Mutations in a minibinder for a retroviral aspartyl protease

The target is a retroviral aspartyl protease from Prevotellaceae.

Target sequence: MENNAIVFTQILESSRRVVTPIRLINTISRREVLTDALWDTGAEVSAISSDTANHLQLPVSVPHNTVQGVGGKAHGRALLAIAMPGNCGQATIVEAFESDQLPQDVEFVIGMDIIAQGDLSLSVSNGCMKLRFAFGPGFIHFDI

Starting binder sequence: MKKLPIDFMRSLKKFVKLLEFALERKGKIDEKDKKEIRKIFKKVGKPEEITEEDFEILIRLWEKLPEDEENEFFEKIFNALKKLYKQFKKLKKQ

Structure prediction before any mutation:
Amino acid sequence: MENNAIVFTQILESSRRVVTPIRLINTISRREVLTDALWDTGAEVSAISSDTANHLQLPVSVPHNTVQGVGGKAHGRALLAIAMPGNCGQATIVEAFESDQLPQDVEFVIGMDIIAQGDLSLSVSNGCMKLRFAFGPGFIHFDI
Amino acid sequence: MKKLPIDFMRSLKKFVKLLEFALERKGKIDEKDKKEIRKIFKKVGKPEEITEEDFEILIRLWEKLPEDEENEFFEKIFNALKKLYKQFKKLKKQ
Repeated sequence: MENNAIVFTQILESSRRVVTPIRLINTISRREVLTDALWDTGAEVSAISSDTANHLQLPVSVPHNTVQGVGGKAHGRALLAIAMPGNCGQATIVEAFESDQLPQDVEFVIGMDIIAQGDLSLSVSNGCMKLRFAFGPGFIHFDI
Repeated sequence: MKKLPIDFMRSLKKFVKLLEFALERKGKIDEKDKKEIRKIFKKVGKPEEITEEDFEILIRLWEKLPEDEENEFFEKIFNALKKLYKQFKKLKKQ
């Protein structure tokens, strides 16, 4: 049914954080990094480290030729593609808030703005975590 | 006339941003193109104003991108636009 469902299994040992590998991709230039993402149902918005967004040269959600200069400023929200290794070579276009305050050893936080638009299942038994996420209909996907 | 679903409008918004970025990066955007893009972008907040002509404009602008190594990647993103257009026509028939 859903060709873009992610299934990941890992052993939860010391941190008990839900962290999965992730490819962060500039969808136009194809520049990418392989790093780790934290799944955080307590985060209202997804986030990407400012250094990683700058390294990837991601477009911001508010281009310089808009009306942002009329006394108000929009926060830096990057537009990128994400892919997780093993997900049938598919990438998905998302937005993420630029941040200097991401948790240790992750460059991306998957928050409720993504999670709530899909179907997340998480189960833990015998110290083994299994995560399944299926993207909902509001996402743009492409093969890579 | 039915309003387009929020999920569709989110996808359309993302596609318009990608198109503008791609055209600017390749130096293929002029002031007329920017005006057309901005008109369509304003309609994302007014879904009842989206028309088939808007998609035809987006397709024409996308076709300005050069054919090279990056063009194969752009073809994949262009296929996403075609899916959005088919979905739009389906939703307007309801």

All structures and binding outcomes described here are computed predictions, not measurements.

The first mutant carries K14L and F73Y. In the starting binder, Lys14 of helix 1 rests on target Leu79 and Ile93, and Phe73 of helix 4 on target Thr27, Arg30 and Phe142. Once both mutations are made, the predicted interaction is greatly strengthened. Leu14 lies against target Glu95, and Tyr73 against target Arg30, Phe142 and Ile144. Leucine may be cheaper to bury than lysine, while tyrosine keeps an aromatic face, but their contributions cannot be separated. This mutant becomes the parent, the best design so far, on which further mutations are made.

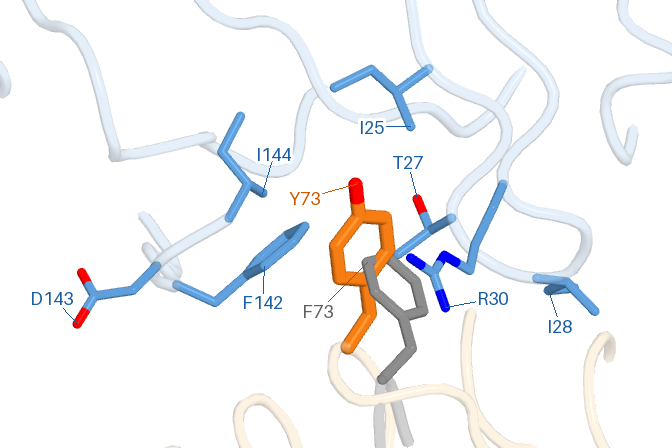
F73Y near target Thr27, Arg30, Phe142 and Ile144, with the old side chain gray, the new one orange and target residues blue. In every panel, a dashed line is a polar contact in that particular model; only those that persist from model to model count as bonds in the text.

F15I and R38K replace binder Phe15, which touches target Ile140, and Arg38 of helix 2, which has no stable partner. The mutant is predicted to bind far more loosely than the parent and is discarded. Ile15 still meets Ile140, and Lys38 grazes target His64, so the contacts do not explain the loss. Possibly the β-branched isoleucine suits helix 1 poorly.

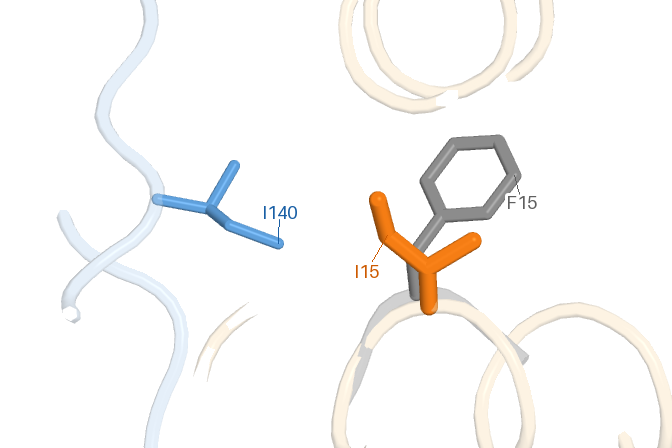
F15I beside target Ile140.

D7Y and E72W put large rings in place of binder Asp7, which lies on target Pro137, and Glu72, which brushes target Arg30. The computed change in binding is a large decrease, and the parent stays. The mutant cannot be placed on the target with confidence, so added bulk and the loss of an acid near Arg30 are only possible causes.

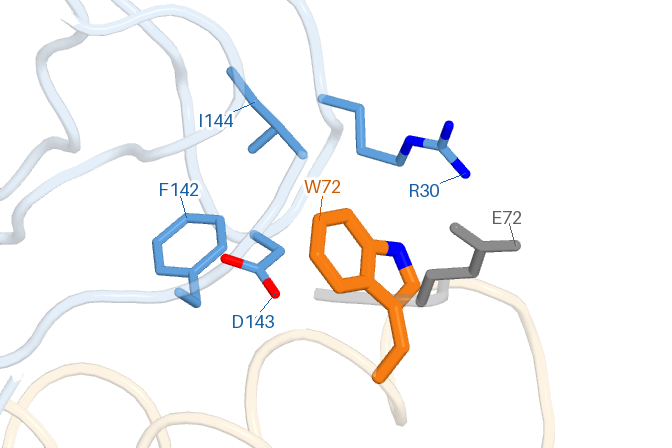
E72W laid onto the parent's pose, near target Arg30, Phe142, Asp143 and Ile144.

R10E and Y73E introduce acids at binder Arg10, which hydrogen-bonds to target Gln117, and Tyr73, which contacts target Arg30, Phe142 and Ile144. With these in place, the modelled interaction is severely undermined, and neither is kept. No reliable pose emerges. A carboxylate is presumably a poor substitute for a ring beside Phe142 and Ile144, although R10E may share responsibility.

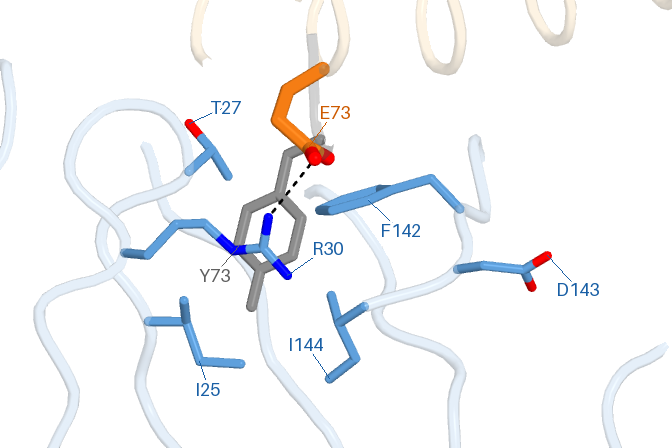
Y73E with target Arg30, Phe142 and Ile144.

E20F, F21A and R25E all fall in helix 1. Binder Glu20 has no steady partner, Phe21 covers target Pro59, Val60, Ser61 and Leu79, and Arg25 leans on target Ile28. This mutant is expected to bind far more tightly than the parent and replaces it. Phe20 skims target Val62 and Pro63, Ala21 retains only Pro59, and Glu25 stays on Ile28. A smaller residue at position 21 may let the helix settle better, but no mutation is tested alone.

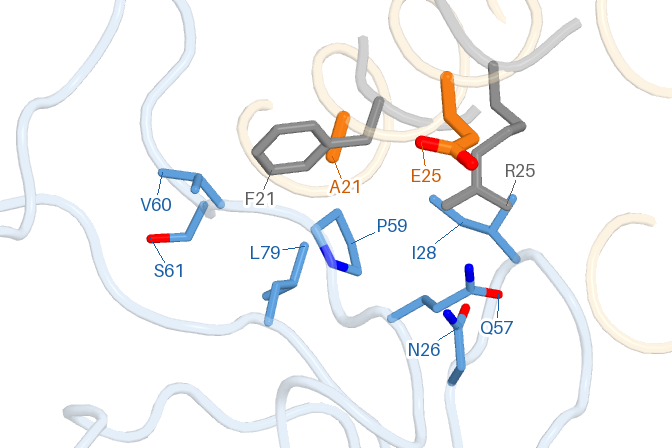
F21A and R25E with target Ile28, Pro59, Val60, Ser61 and Leu79.

In helix 2, D33S alters binder Asp33, which makes no lasting contact, and F41Y alters Phe41, which rests on target Pro63. Predicted binding shows essentially no change, and the parent is retained. Neither new residue holds the target steadily, suggesting that this contact with Pro63 contributes little.

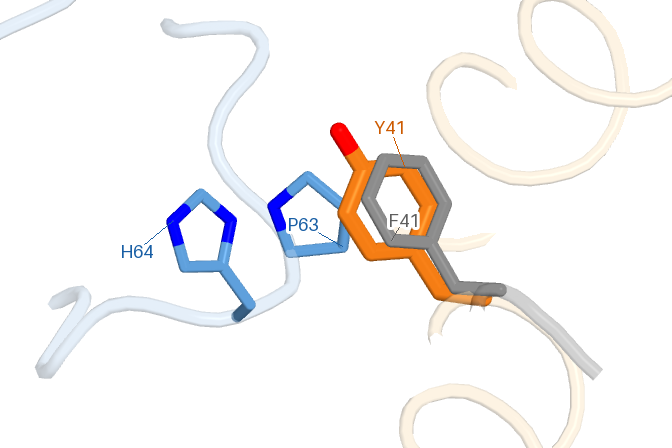
F41Y near target Pro63 and His64.

R10K and K17G change binder Arg10, hydrogen-bonded to target Gln117, and Lys17, salt-bridged to target Glu95. Once they are made, the predicted interaction is greatly weakened, and both are dropped. Lys10 moves to target Phe139, and Gly17 scarcely reaches target Ser61 and Leu79. Binder Lys13 now pairs with Glu95, apparently without making up for the lost polar bonds or for glycine's tendency to destabilize a helix.

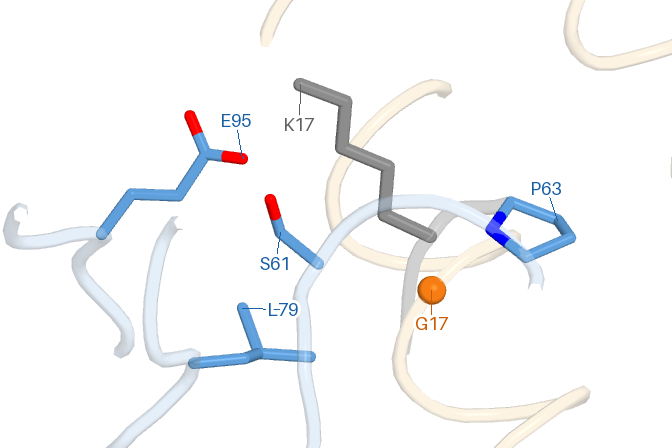
K17G with target Ser61, Pro63, Leu79 and Glu95.

The next mutant combines D7S, F20V and E24R. Binder Asp7 sits on target Pro137 and Gly138, Phe20 lightly touches target Val62 and Pro63, and Glu24 has no regular partner. Predicted affinity is about on par with the parent, which stays. Ser7 keeps Pro137, while Val20 and Arg24 make no steady contact. Neither the charge at position 7 nor the ring at position 20 seems essential.

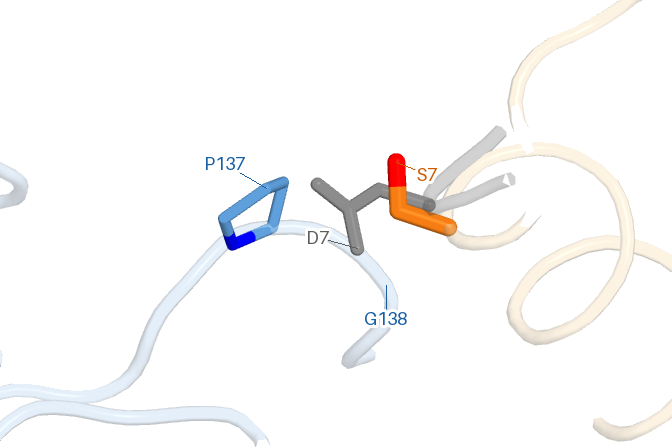
D7S beside target Pro137 and Gly138.

D7Y, L14K and E72Q affect binder Asp7, on target Pro137 and Gly138; Leu14, on target Glu95 and Ile140; and Glu72, which in this parent forms a salt bridge with target Arg30. Computed binding falls sharply, and the mutant is set aside. Tyr7 keeps the same partners, Lys14 turns to target Ile93, and Gln72 offers Arg30 a hydrogen bond instead of an ion pair. Binder Asn71 also loses target Ile28 and Arg30. A charge beside nonpolar Ile93 and a poorer hold around Arg30 are both plausible costs.

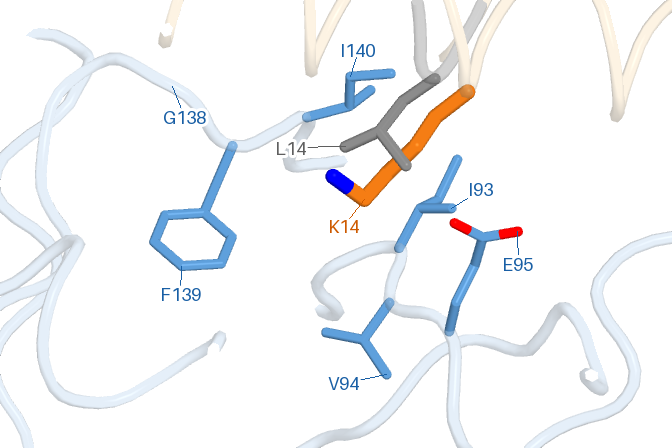
L14K with target Ile93, Glu95 and Ile140.

R10K, E24R and I77P replace binder Arg10, bonded to target Gln117, the unengaged Glu24, and Ile77, which contacts target Phe142. With all three made, the modelled interaction is strongly undermined, so the parent stands. Lys10 preserves the hydrogen bond and Arg24 remains free, but Pro77 leaves Phe142, and binder Asn71 again loses its partners. Proline, which lacks a backbone NH, probably distorts helix 4, though a cost from R10K cannot be excluded.

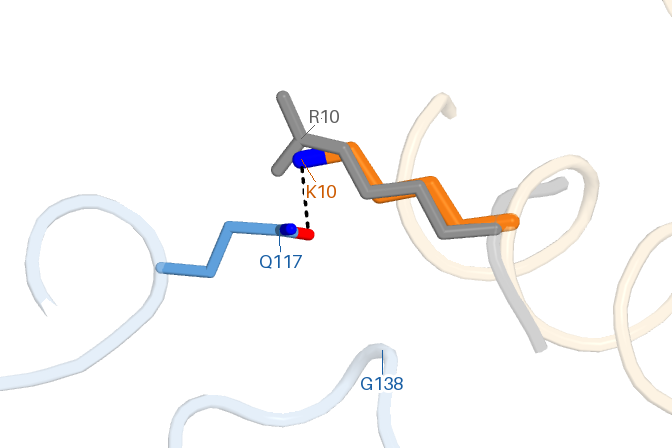
R10K near target Gln117 and Gly138.

E25V, I37R and E69R come next. Binder Glu25 lies on target Ile28, Glu69 in a loop just reaches the same residue, and Ile37 has no stable target contact. The mutant is expected to bind about as well as the parent and is not adopted. Val25 still meets Ile28, neither arginine engages the target, and binder Phe41 gains target His64. The Ile28 contact thus appears not to need a charge at position 25.

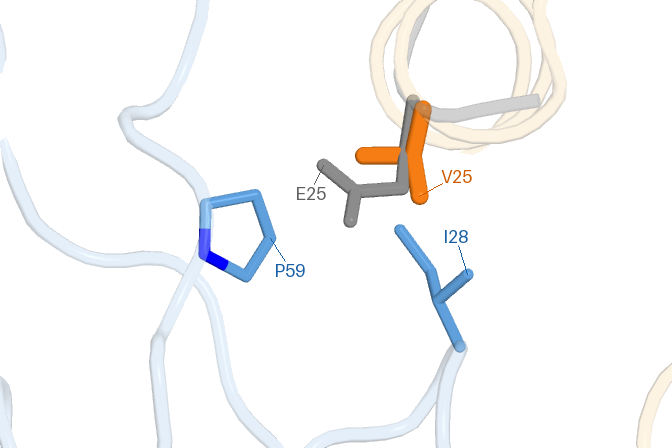
E25V beside target Ile28 and Pro59.

L14E, Y73V and K76M change binder Leu14, on target Glu95 and Ile140; Tyr73, on target Arg30, Phe142 and Ile144; and Lys76, which hydrogen-bonds to the backbone of target Asp143. The prediction is a large decrease in binding, and none is carried forward. The pose shifts, placing Val73 on target Ile28 and Met76 on target Thr27 and Phe142, while binder Phe15, Leu18 and Ala22 lose contacts. Glu14 sits close to target Glu95. Repulsion between these acids, the missing ring and the lost hydrogen bond could each contribute.

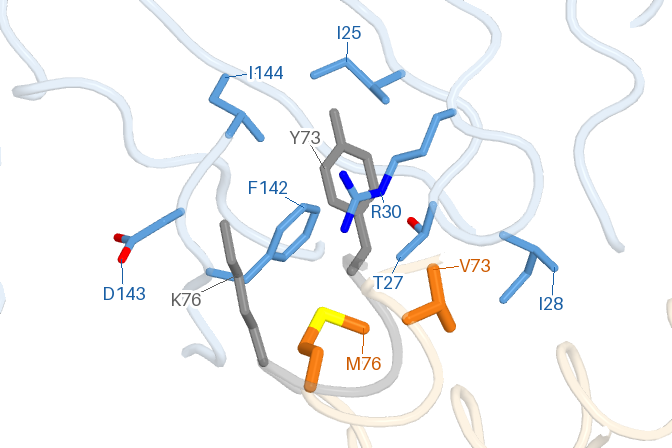
Y73V and K76M with target Thr27, Ile28, Arg30, Phe142 and Asp143.

I6E, S11Q and F74L replace binder Ile6, which has no steady partner, Ser11, which hydrogen-bonds to the backbone of target Gly138, and Phe74, which touches target Ile28. Once they are made, the predicted interaction is strengthened, and this mutant becomes the parent. Gln11 lies along target Gly138 and Ile140 and hydrogen-bonds to the backbone of Phe139. Glu6 stays free, Leu74 grazes target Thr27, and binder Leu18 picks up Ile28. Glutamine's longer reach is a likely source of the gain, although its effect is not isolated.

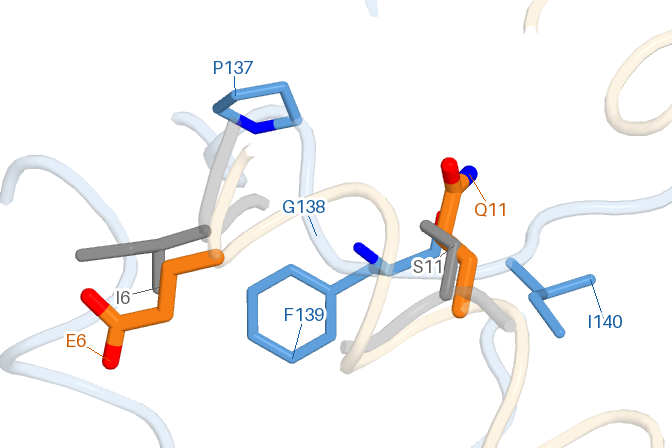
S11Q and I6E with target Pro137, Gly138, Phe139 and Ile140.

K28L, K32E and A80N alter binder Lys28 in a loop, Lys32 in helix 2 and Ala80 in helix 4, none of which steadily touches the target. Binding is predicted to be far looser than in the parent, which is kept. Without a trustworthy pose, contacts offer no explanation. An effect on the binder's own fold is possible, since asparagine favors helices less than alanine does.

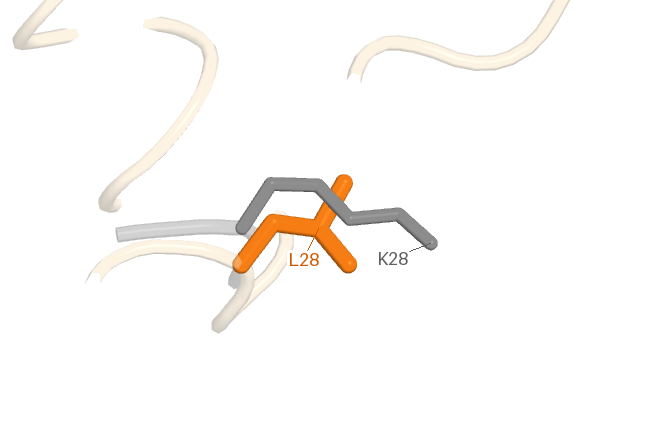
K28L laid onto the parent's pose, with no target residue close enough to be drawn.

F15L, R38V and K42R change binder Phe15, on target Ile140; Arg38, in faint contact with target Gln68; and the unengaged Lys42. There is no appreciable change in computed binding, and the parent remains. Leu15 keeps Ile140, while Val38 and Arg42 have no steady partners. Binder Gln11 gains a hydrogen bond to the backbone of target Pro137, and Ile77 reaches target Ile93. Leucine may fit the helix better than the earlier isoleucine, though the accompanying mutations differ.

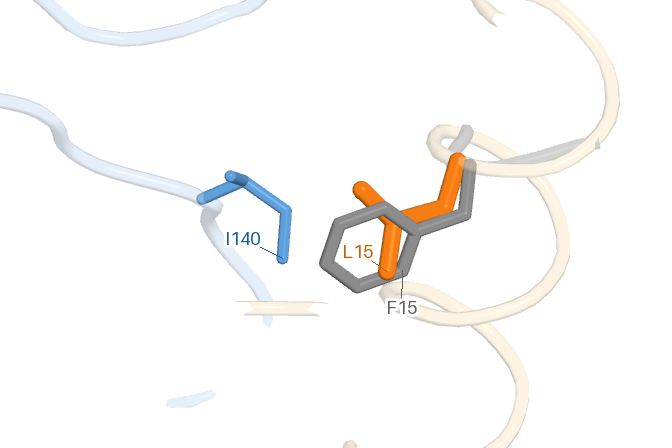
F15L beside target Ile140.

R10Y and F41Q replace binder Arg10, bonded to target Gln117, and Phe41, on target Pro63 and His64. With both made, the predicted interaction is roughly preserved, and the parent is retained. In a shifted pose, Tyr10 contacts target Val94, Gln117 and Phe139 and hydrogen-bonds to the backbone of Glu95. Binder Glu6 and Asp7 reach Gln117, but Gln41 is disengaged and Gln11 loses target Gly138 and Phe139. The gains and losses seem to cancel.

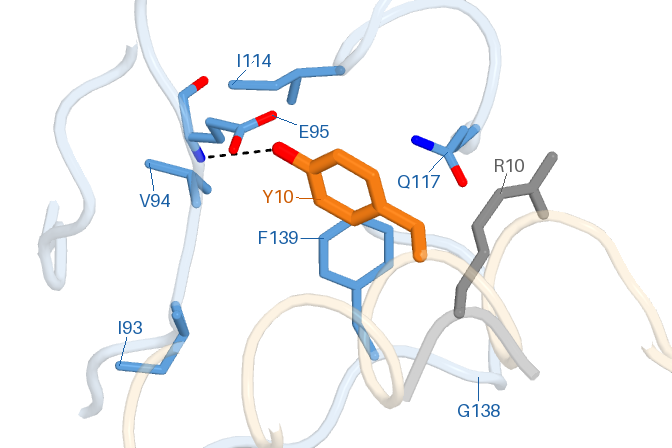
R10Y with target Val94, Glu95, Gln117 and Phe139.

The best design overall carries I6E, S11Q, K14L, E20F, F21A, R25E, F73Y and F74L. It is predicted to bind far better than the starting binder, with a confidently modelled interface.

Final binder sequence: MKKLPEDFMRQLKLFVKLLFAALEEKGKIDEKDKKEIRKIFKKVGKPEEITEEDFEILIRLWEKLPEDEENEYLEKIFNALKKLYKQFKKLKKQ

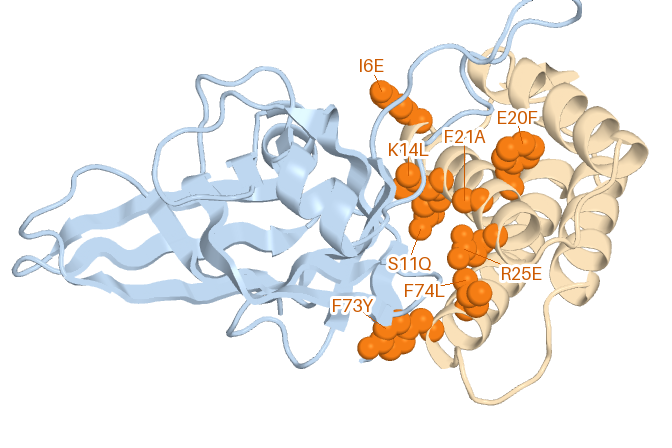
The whole final complex, with the target pale blue, the binder pale orange and side chains that differ from the start as orange spheres.

Against this target, the predictions favor an interface carried by binder helices 1 and 4, although each preference is inferred from mutations made in groups. On helix 1, they favor glutamine at position 11 to reach the backbone of target Phe139, leucine at 14 and phenylalanine or leucine at 15 against target Ile140, and lysine at 17 to pair with target Glu95. Arginine at 10 suits target Gln117, with tyrosine tolerated, and a small alanine at 21 suits target Pro59. On helix 4, they favor tyrosine at 73 among target Arg30, Phe142 and Ile144, lysine at 76 for the backbone of target Asp143, and isoleucine at 77 against Phe142. Binder positions 20, 25 and 41 are more permissive.

The predictions disfavor designs with a charge at position 14, lysine or glutamate at 10, tyrosine at 7, no acid at 72 or no ring at 73. They also argue against glycine at 17, proline at 77 and isoleucine at 15, and against assuming that residues outside the interface are free to change.